# Nanobody substitutions against a DUF2489 protein from Undibacterium

The surface this nanobody covers is a mostly helical patch on a DUF2489 domain-containing protein from Undibacterium. It mixes aliphatic side chains with a tryptophan, two histidines and several acidic residues. All structures and outcomes here come from a computer model and remain unverified by experiment.

Target sequence: MNHEDYVQSVHGQIVKTAMAMQSGEMSYLLGARKLDALRHEASVKNDDEDFMVFVAIASDTDDFPLGTVREYWDKDALAKLQPEIDAAETWAREHSEHICAKLIRRFS

Starting nanobody: DVQLVESGGGLVQPGGSLRLSCAASESNFSSIIWAWYRQGPGEQRELVAVITSAGKQYYADSVKGRFTISRDNAKNMVYLLMSNLRPEDTAVYYCNRLGRDPWGQGTQVTVSS

Predicted structure:
């Protein structure tokens, strides 16, 4: 796979991720982490304004156990932390949902 | 309703400094990710700086090293300290919640000899 093909595949992953966030299939917290990571692989400028909200969300929530890593956490610790994670999810959606549509238009 | 009032703009010579202020009427100010944007003559509005609720800072490459964003959660204020100003920094500057309505009137910064 050459570089151009790889970058196009990353653009497809950006769109797929943004759509999954909009549909509720993927959380805004996990989506922000994924979009932050994908911008490095998409030849997107470090200061790209469409990605900055996801960089900020990922940075402020990077210590929450999300996805499969939760399987390694103590259940009582997760239950105690879950209300903060739920509040952060709402907070993340409010800050970034308007950008998901922009990403879909830009990289489709 | 959110009201955003930007101030501190003005005319300054190249190499000069200004501090912009943003008063935000927002009950959850401390949890909001705040940003500064600017719009130059004939240009689209562009992101300049971001400060997260945890206080982490991010900057557009064109201003990195010259501008500093800060916040005062007790006063519901966001600031932009601009140093080593250049003519291309001439713009109306806006604070905002990362591109969400509403927007304030902005404050004009003009860098000219």

Numbering runs sequentially along each chain, not by an antibody scheme. Every substitution is in the binder, and each variant is built on and compared with the best design so far.

## Tyr58Val

Binder Tyr58, in CDR2, lies against target Met52 and Val55 and hydrogen-bonds to target Ser59. My read on Tyr58Val is a large predicted loss in affinity. The model cannot place the variant reliably, probably because valine is too short to cover the surface the ring did.

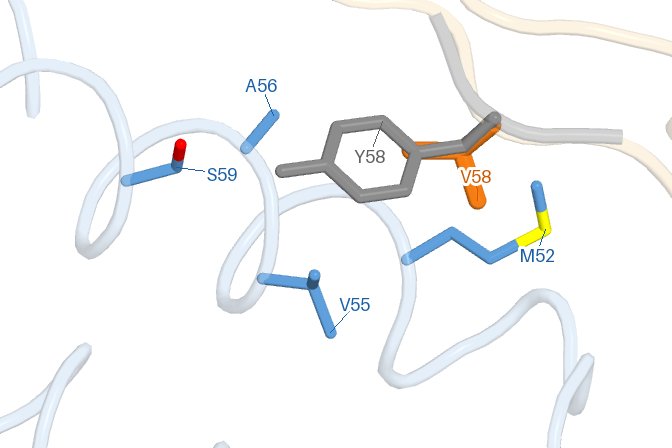
Tyr58Val near target Met52, Val55, Ala56 and Ser59, with the old side chain gray, the new one orange and target residues blue. Throughout, dashed lines are the polar contacts of just the one model drawn; a bond that most other predictions lack is treated as absent in the text.

## Thr52Lys + Lys56Tyr

In CDR2, Thr52 touches target Ala56 and Asp60 and hydrogen-bonds to the latter, while Lys56 hydrogen-bonds to target Ser59. Grafting this pair onto the starting design is predicted to loosen its grip greatly. No dependable complex emerges. Both replacements are larger and could crowd the helix, but this variant cannot separate their effects.

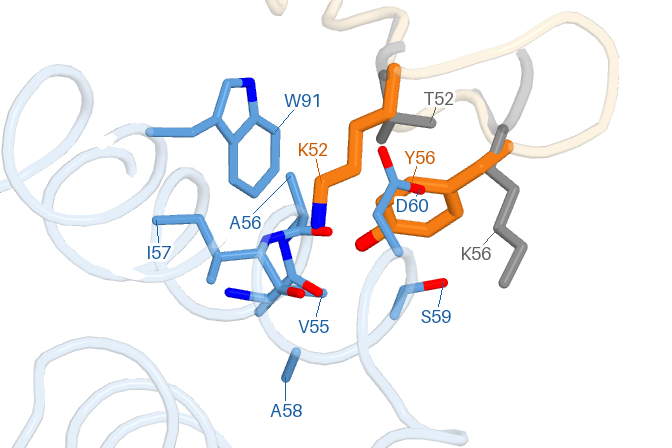
Thr52Lys + Lys56Tyr laid onto the earlier pose, near target Val55 through Asp60 and Trp91.

## Leu98Lys

Leu98, in CDR3, rests on target Val53, and its backbone hydrogen-bonds to target His98. Predicted binding under Leu98Lys is severely impaired. The binding mode becomes uncertain, plausibly because a charged group is costly to bury against valine.

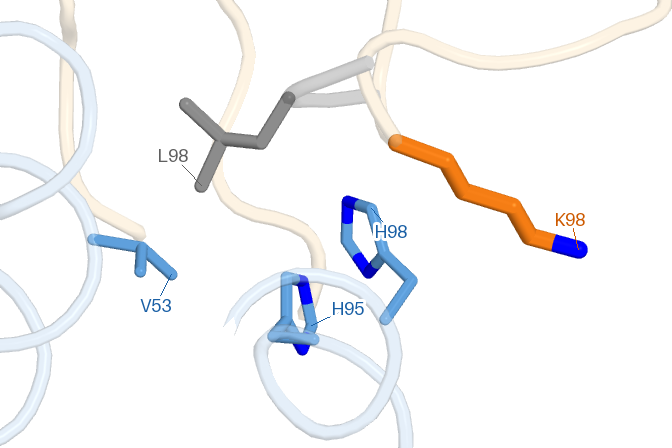
Leu98Lys laid onto the earlier pose, near target Val53, His95 and His98.

## Ile32Glu + Leu98Trp

Ile32, in CDR1, only grazes target His95, while Leu98 contacts target Val53 and His98. This variant is predicted to bind far less avidly than the best design so far. It has no convincing docked position. The bulky tryptophan, the new negative charge or both could be responsible.

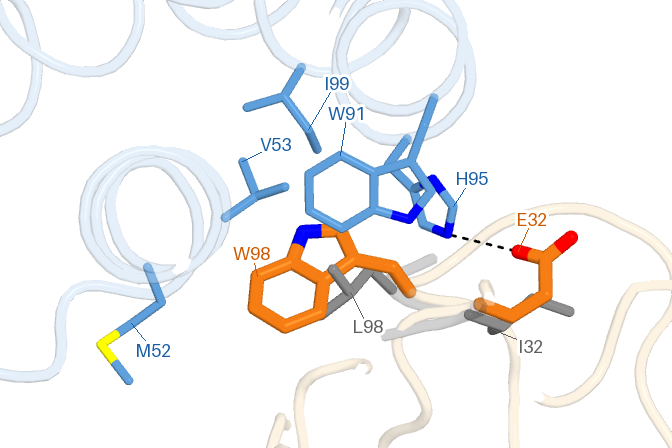
Ile32Glu + Leu98Trp near target Met52, Val53, Trp91, His95 and Ile99.

## Tyr58Phe

This substitution keeps the ring that meets target Met52 and Val55 but removes the hydroxyl bonded to target Ser59. Taken on its own, Tyr58Phe appears to favor binding in the model, and it is carried forward. Phe58 retains both nonpolar contacts. Together with the valine result, this suggests that the ring is what matters, and that the hydroxyl's bond may not repay the cost of stripping away its water.

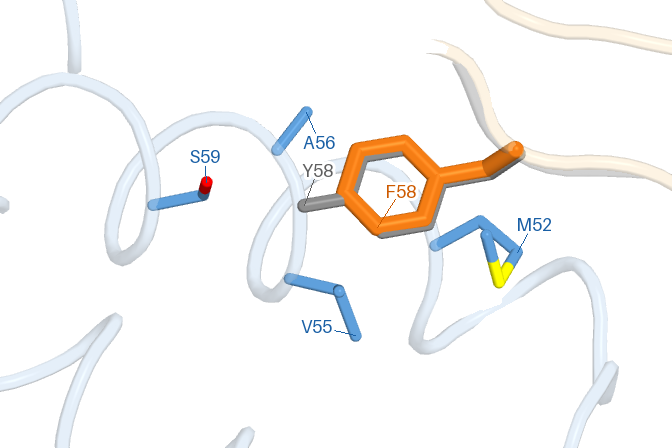
Tyr58Phe near target Met52, Val55, Ala56 and Ser59.

## Thr52Ala + Gly99Arg

Thr52 contacts target Ala56 and Asp60, and Gly99 in CDR3 just brushes target His98. Relative to the best design so far, the pair makes the predicted interaction much weaker.

Ala52 keeps the contact with target Ala56 but loses Asp60. Arg99 forms salt bridges with target Glu49 and Asp50 and leans on target Ile99 and Lys102, close to that lysine's positive charge. Binder Phe58 gains target Ala56, while binder Lys56 loses its bonds to Ser59. The lost hydrogen bonds and charge repulsion may outweigh the salt bridges, though neither substitution is isolated.

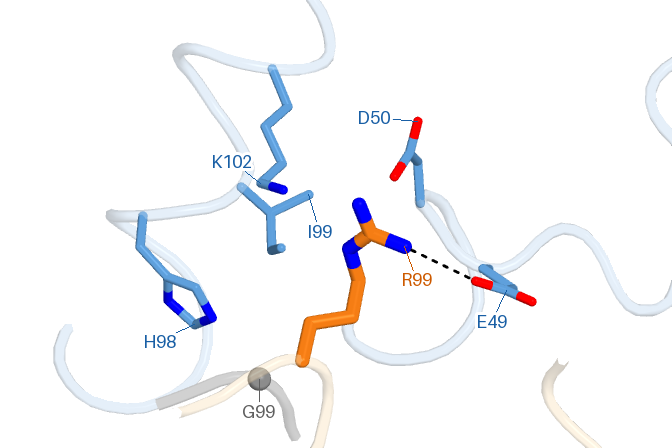
Gly99Arg near target Glu49, Asp50, His98, Ile99 and Lys102.

## Ile32Leu

Ile32 makes only marginal contact with target His95. I read Ile32Leu as a predicted loss in affinity. Leucine touches that histidine just as lightly, so the contacts do not explain the result.

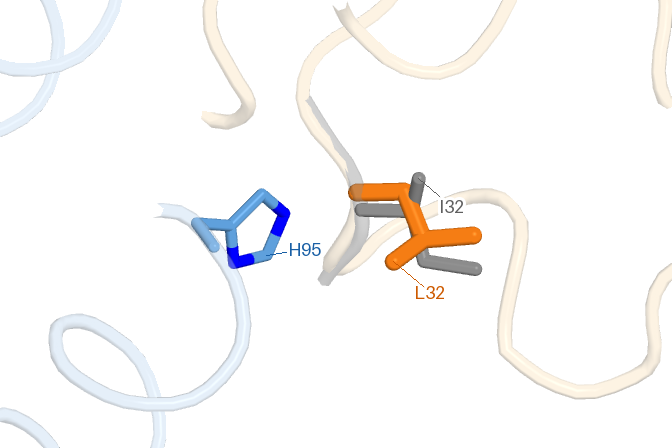
Ile32Leu beside target His95.

## Thr52Lys

Here Thr52, with its contacts to target Ala56 and Asp60, is replaced alone. Adding Thr52Lys to the best design so far is expected to loosen its grip sharply. The model again fails to settle on a complex, so this substitution could account for the earlier result with Lys56Tyr. Although lysine complements aspartate in charge, the space probably suits only a short side chain.

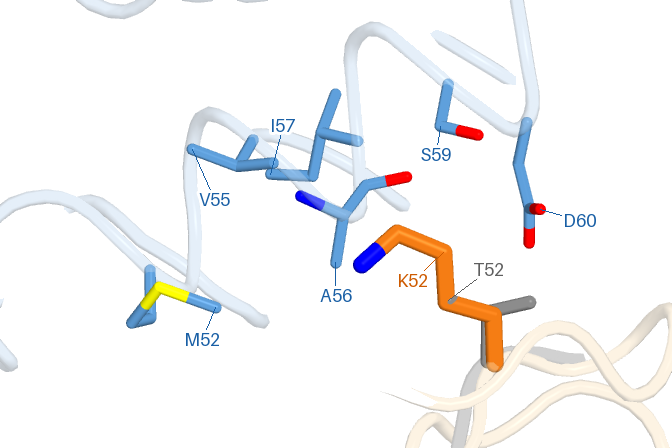
Thr52Lys laid onto the earlier pose, near target Met52, Val55, Ala56, Ile57, Ser59 and Asp60.

## Ile32Lys

This variant puts a positive charge where Ile32 skims target His95. Modelled binding under Ile32Lys is impaired. Contact with the histidine stays minimal, so the cause may lie within the nanobody's own loop.

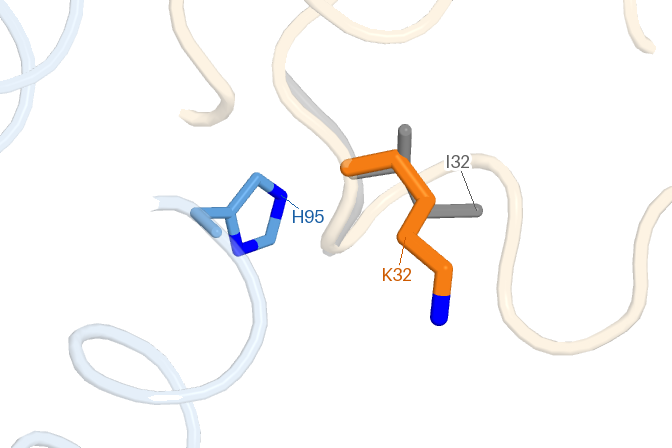
Ile32Lys beside target His95.

## Ile33Pro

Ile33, in CDR1, nestles against target Ala56, Trp91 and His95, with a backbone hydrogen bond to His95. The Ile33Pro variant is predicted to bind much less avidly than the best design so far. No reliable pose is found. Proline has less reach, lacks a backbone NH and restricts the chain, any of which could disrupt these contacts.

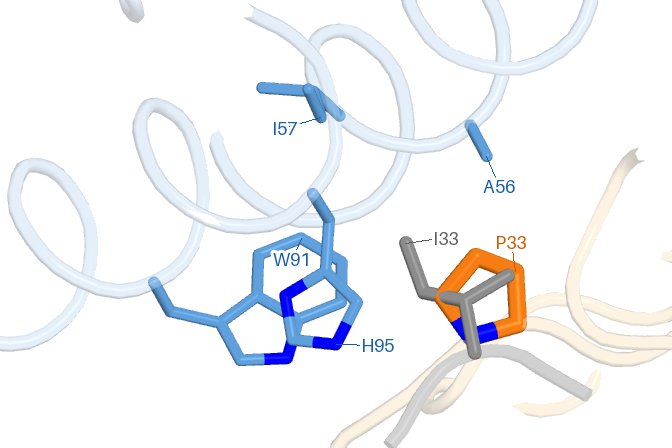
Ile33Pro near target Ala56, Ile57, Trp91 and His95.

## Ile32Val

Valine trims one carbon from Ile32, at the fringe of target His95. By itself, Ile32Val appears binding-neutral in the model, and Ile32 stays. The faint contact persists. Valine and isoleucine branch at the beta carbon, unlike leucine, lysine and glutamate, so that shape may support CDR1.

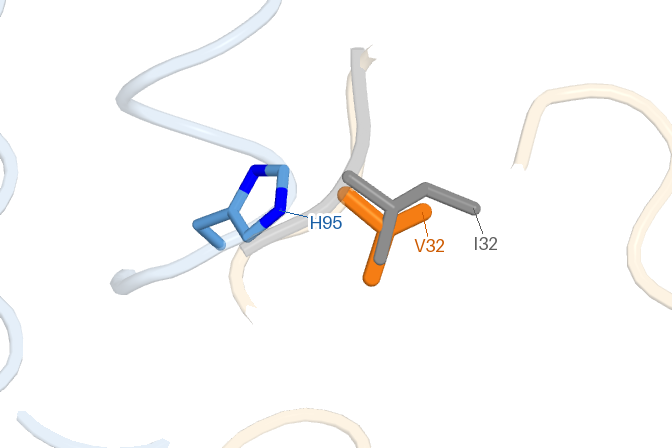
Ile32Val beside target His95.

## Ala54Lys

Ala54, in CDR2, meets target Asp60 through a backbone hydrogen bond. Relative to the best design so far, Ala54Lys makes the predicted interaction stronger, and it is kept. Lys54 preserves that bond, adds one to the backbone of Asp60 and lies against that residue. A long, positive side chain likely suits this acidic edge, although no salt bridge appears.

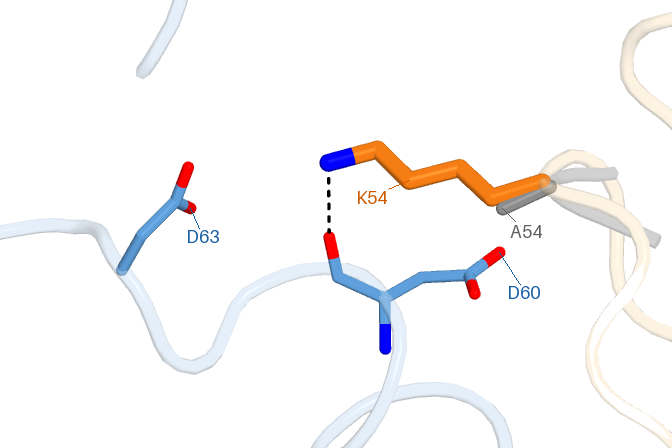
Ala54Lys near target Asp60 and Asp63.

## Lys56Arg

Binder Lys56 rests on target Ser59 and hydrogen-bonds to its side chain and backbone. My read on Lys56Arg is no real difference in predicted affinity, so lysine remains. Arginine keeps these contacts and adds a salt bridge to target Asp62, while binder Leu98 recovers its backbone bond to target His98. The salt bridge may be too exposed to water to add much.

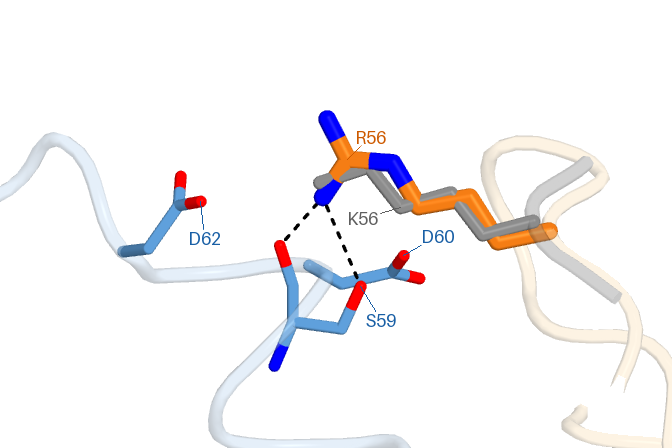
Lys56Arg near target Ser59, Asp60 and Asp62.

## Ile33Thr + Ser53Gly

Ile33 contacts target Ala56, Trp91 and His95, and Ser53 in CDR2 hydrogen-bonds to target Asp60 through both backbone and side chain. Grafting in this pair is predicted to loosen the grip considerably.

Thr33 scarcely reaches target Ala56 and Trp91 and loses His95, while Gly53 keeps only the backbone bond. New salt bridges, from binder Lys54 to target Asp63 and binder Lys56 to target Asp62, do not compensate. Lost packing at position 33 is a plausible cause, but glycine may contribute too.

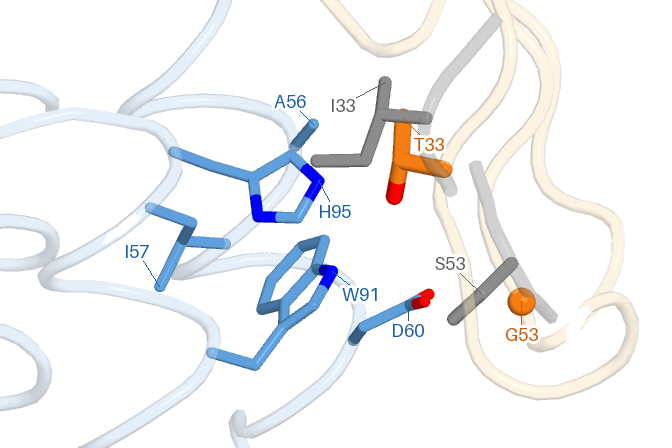
Ile33Thr + Ser53Gly near target Ala56, Ile57, Asp60, Trp91 and His95.

## Gly99Ala + Arg100Gly

In CDR3, Gly99 now has no persistent target contact, and Arg100 lies against target His98. Predicted binding under this pair is improved, and both are carried forward.

Ala99 touches target Ile99 and makes a backbone hydrogen bond to target His98. Gly100 has no lasting contact, and binder Leu98 gains target Met52. The loop may seat more closely, though the credit cannot be divided between the substitutions.

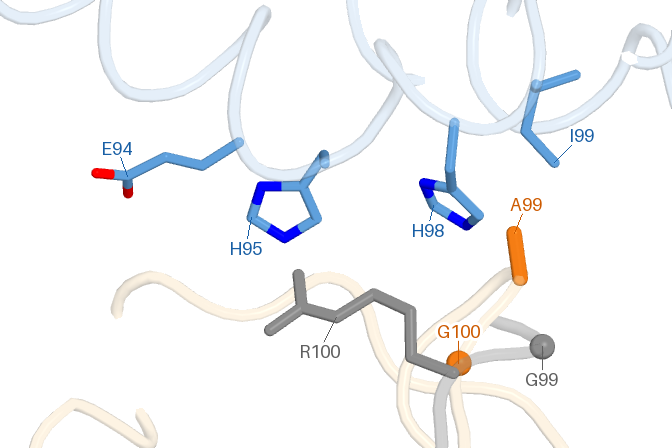
Gly99Ala + Arg100Gly near target Glu94, His95, His98 and Ile99.

## Lys56Arg with the revised CDR3

Lys56 still touches and hydrogen-bonds to target Ser59. This variant is expected to bind about as well as the best design so far, and it is not adopted. Arg56 keeps only the side-chain bond to Ser59, with no salt bridge this time. Binder Phe58 gains contact with Ser59, and binder Ser53 loses its side-chain bond to target Asp60. Lysine and arginine seem largely interchangeable here.

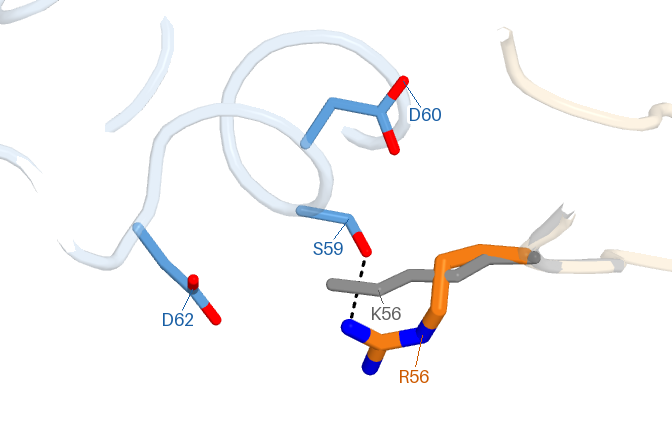
Lys56Arg near target Ser59, Asp60 and Asp62.

## Ser53Pro + Leu98Ile

Ser53 hydrogen-bonds to target Asp60, and Leu98 sits against target Met52 and Val53. Taken together, these substitutions appear to favor binding in the model, and both are retained.

Pro53 gives up the bonds to Asp60 and rests on target Trp91, while Ile98 keeps leucine's partners. Binder Phe58 extends onto target Ala56 and Ser59, and binder Lys56 stops packing on Ser59. Proline against an aromatic ring is often favorable and may also stiffen CDR2, but isoleucine could equally be contributing.

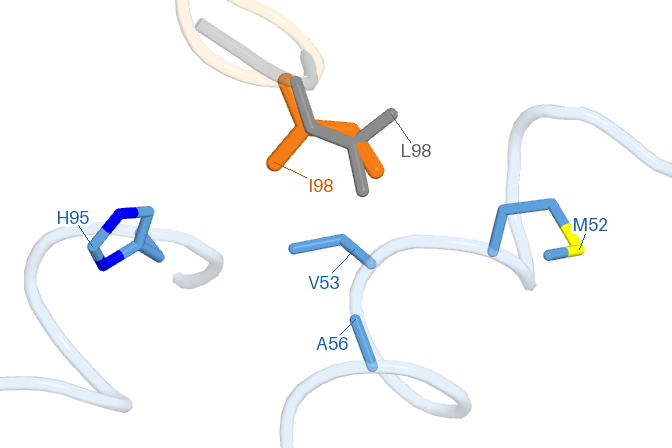
Leu98Ile near target Met52, Val53, Ala56 and His95.

## Ile33Asn

Asparagine brings a polar amide to where Ile33 meets target Ala56, Trp91 and His95. Relative to the best design so far, Ile33Asn makes the predicted interaction far weaker.

Asn33 only grazes target Val53, Ala56 and Trp91. In the framework, binder Tyr37 takes over from Leu47 in contacting and hydrogen-bonding to target Glu49, and binder Phe58 loses target Ala56. These changes suggest that the nanobody shifts once its nonpolar anchor is gone, consistent with the proline and threonine variants.

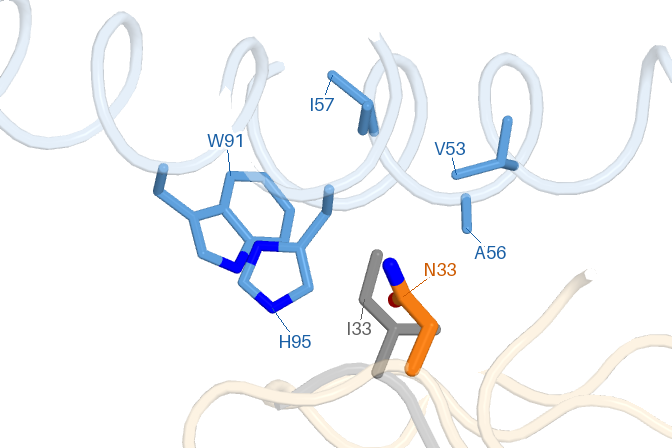
Ile33Asn near target Val53, Ala56, Ile57, Trp91 and His95.

## The best design and what the target wants

The best design overall carries Ser53Pro + Ala54Lys + Tyr58Phe + Leu98Ile + Gly99Ala + Arg100Gly. It is predicted to bind far better than the starting nanobody, with a confidently modelled interface.

Final nanobody: DVQLVESGGGLVQPGGSLRLSCAASESNFSSIIWAWYRQGPGEQRELVAVITPKGKQFYADSVKGRFTISRDNAKNMVYLLMSNLRPEDTAVYYCNRIAGDPWGQGTQVTVSS

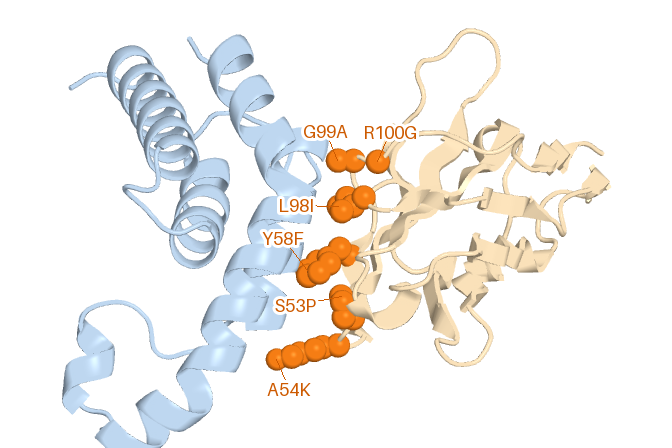
The final complex, with the target pale blue, the binder pale orange and side chains that differ from the start as orange spheres.

The predictions favor a well-fitted nonpolar core. Binder position 33 calls for isoleucine against target Ala56, Trp91 and His95. Position 58 calls for an aromatic ring, preferably phenylalanine, over target Met52 and Val55, and position 98 for leucine or isoleucine against target Met52 and Val53. Binder Pro53 on target Trp91 and binder Ala99 on target Ile99 extend this core, though each is tested only with a partner substitution.

At the polar edge, the model favors compact Thr52 and long Lys54 at target Asp60, and lysine or arginine at binder position 56 for target Ser59. Binder position 32 does best with isoleucine or valine. Binder Ser31, Leu47 and Asp61 supply backbone bonds to target Trp91, Glu49 and Asp47, respectively, but their substitution is untested.

The predictions argue against polar residues or proline at binder position 33, a small side chain at 58, and lysine at 52 or 98. They also give little reason to chase salt bridges, since no variant that gains one is predicted to bind better.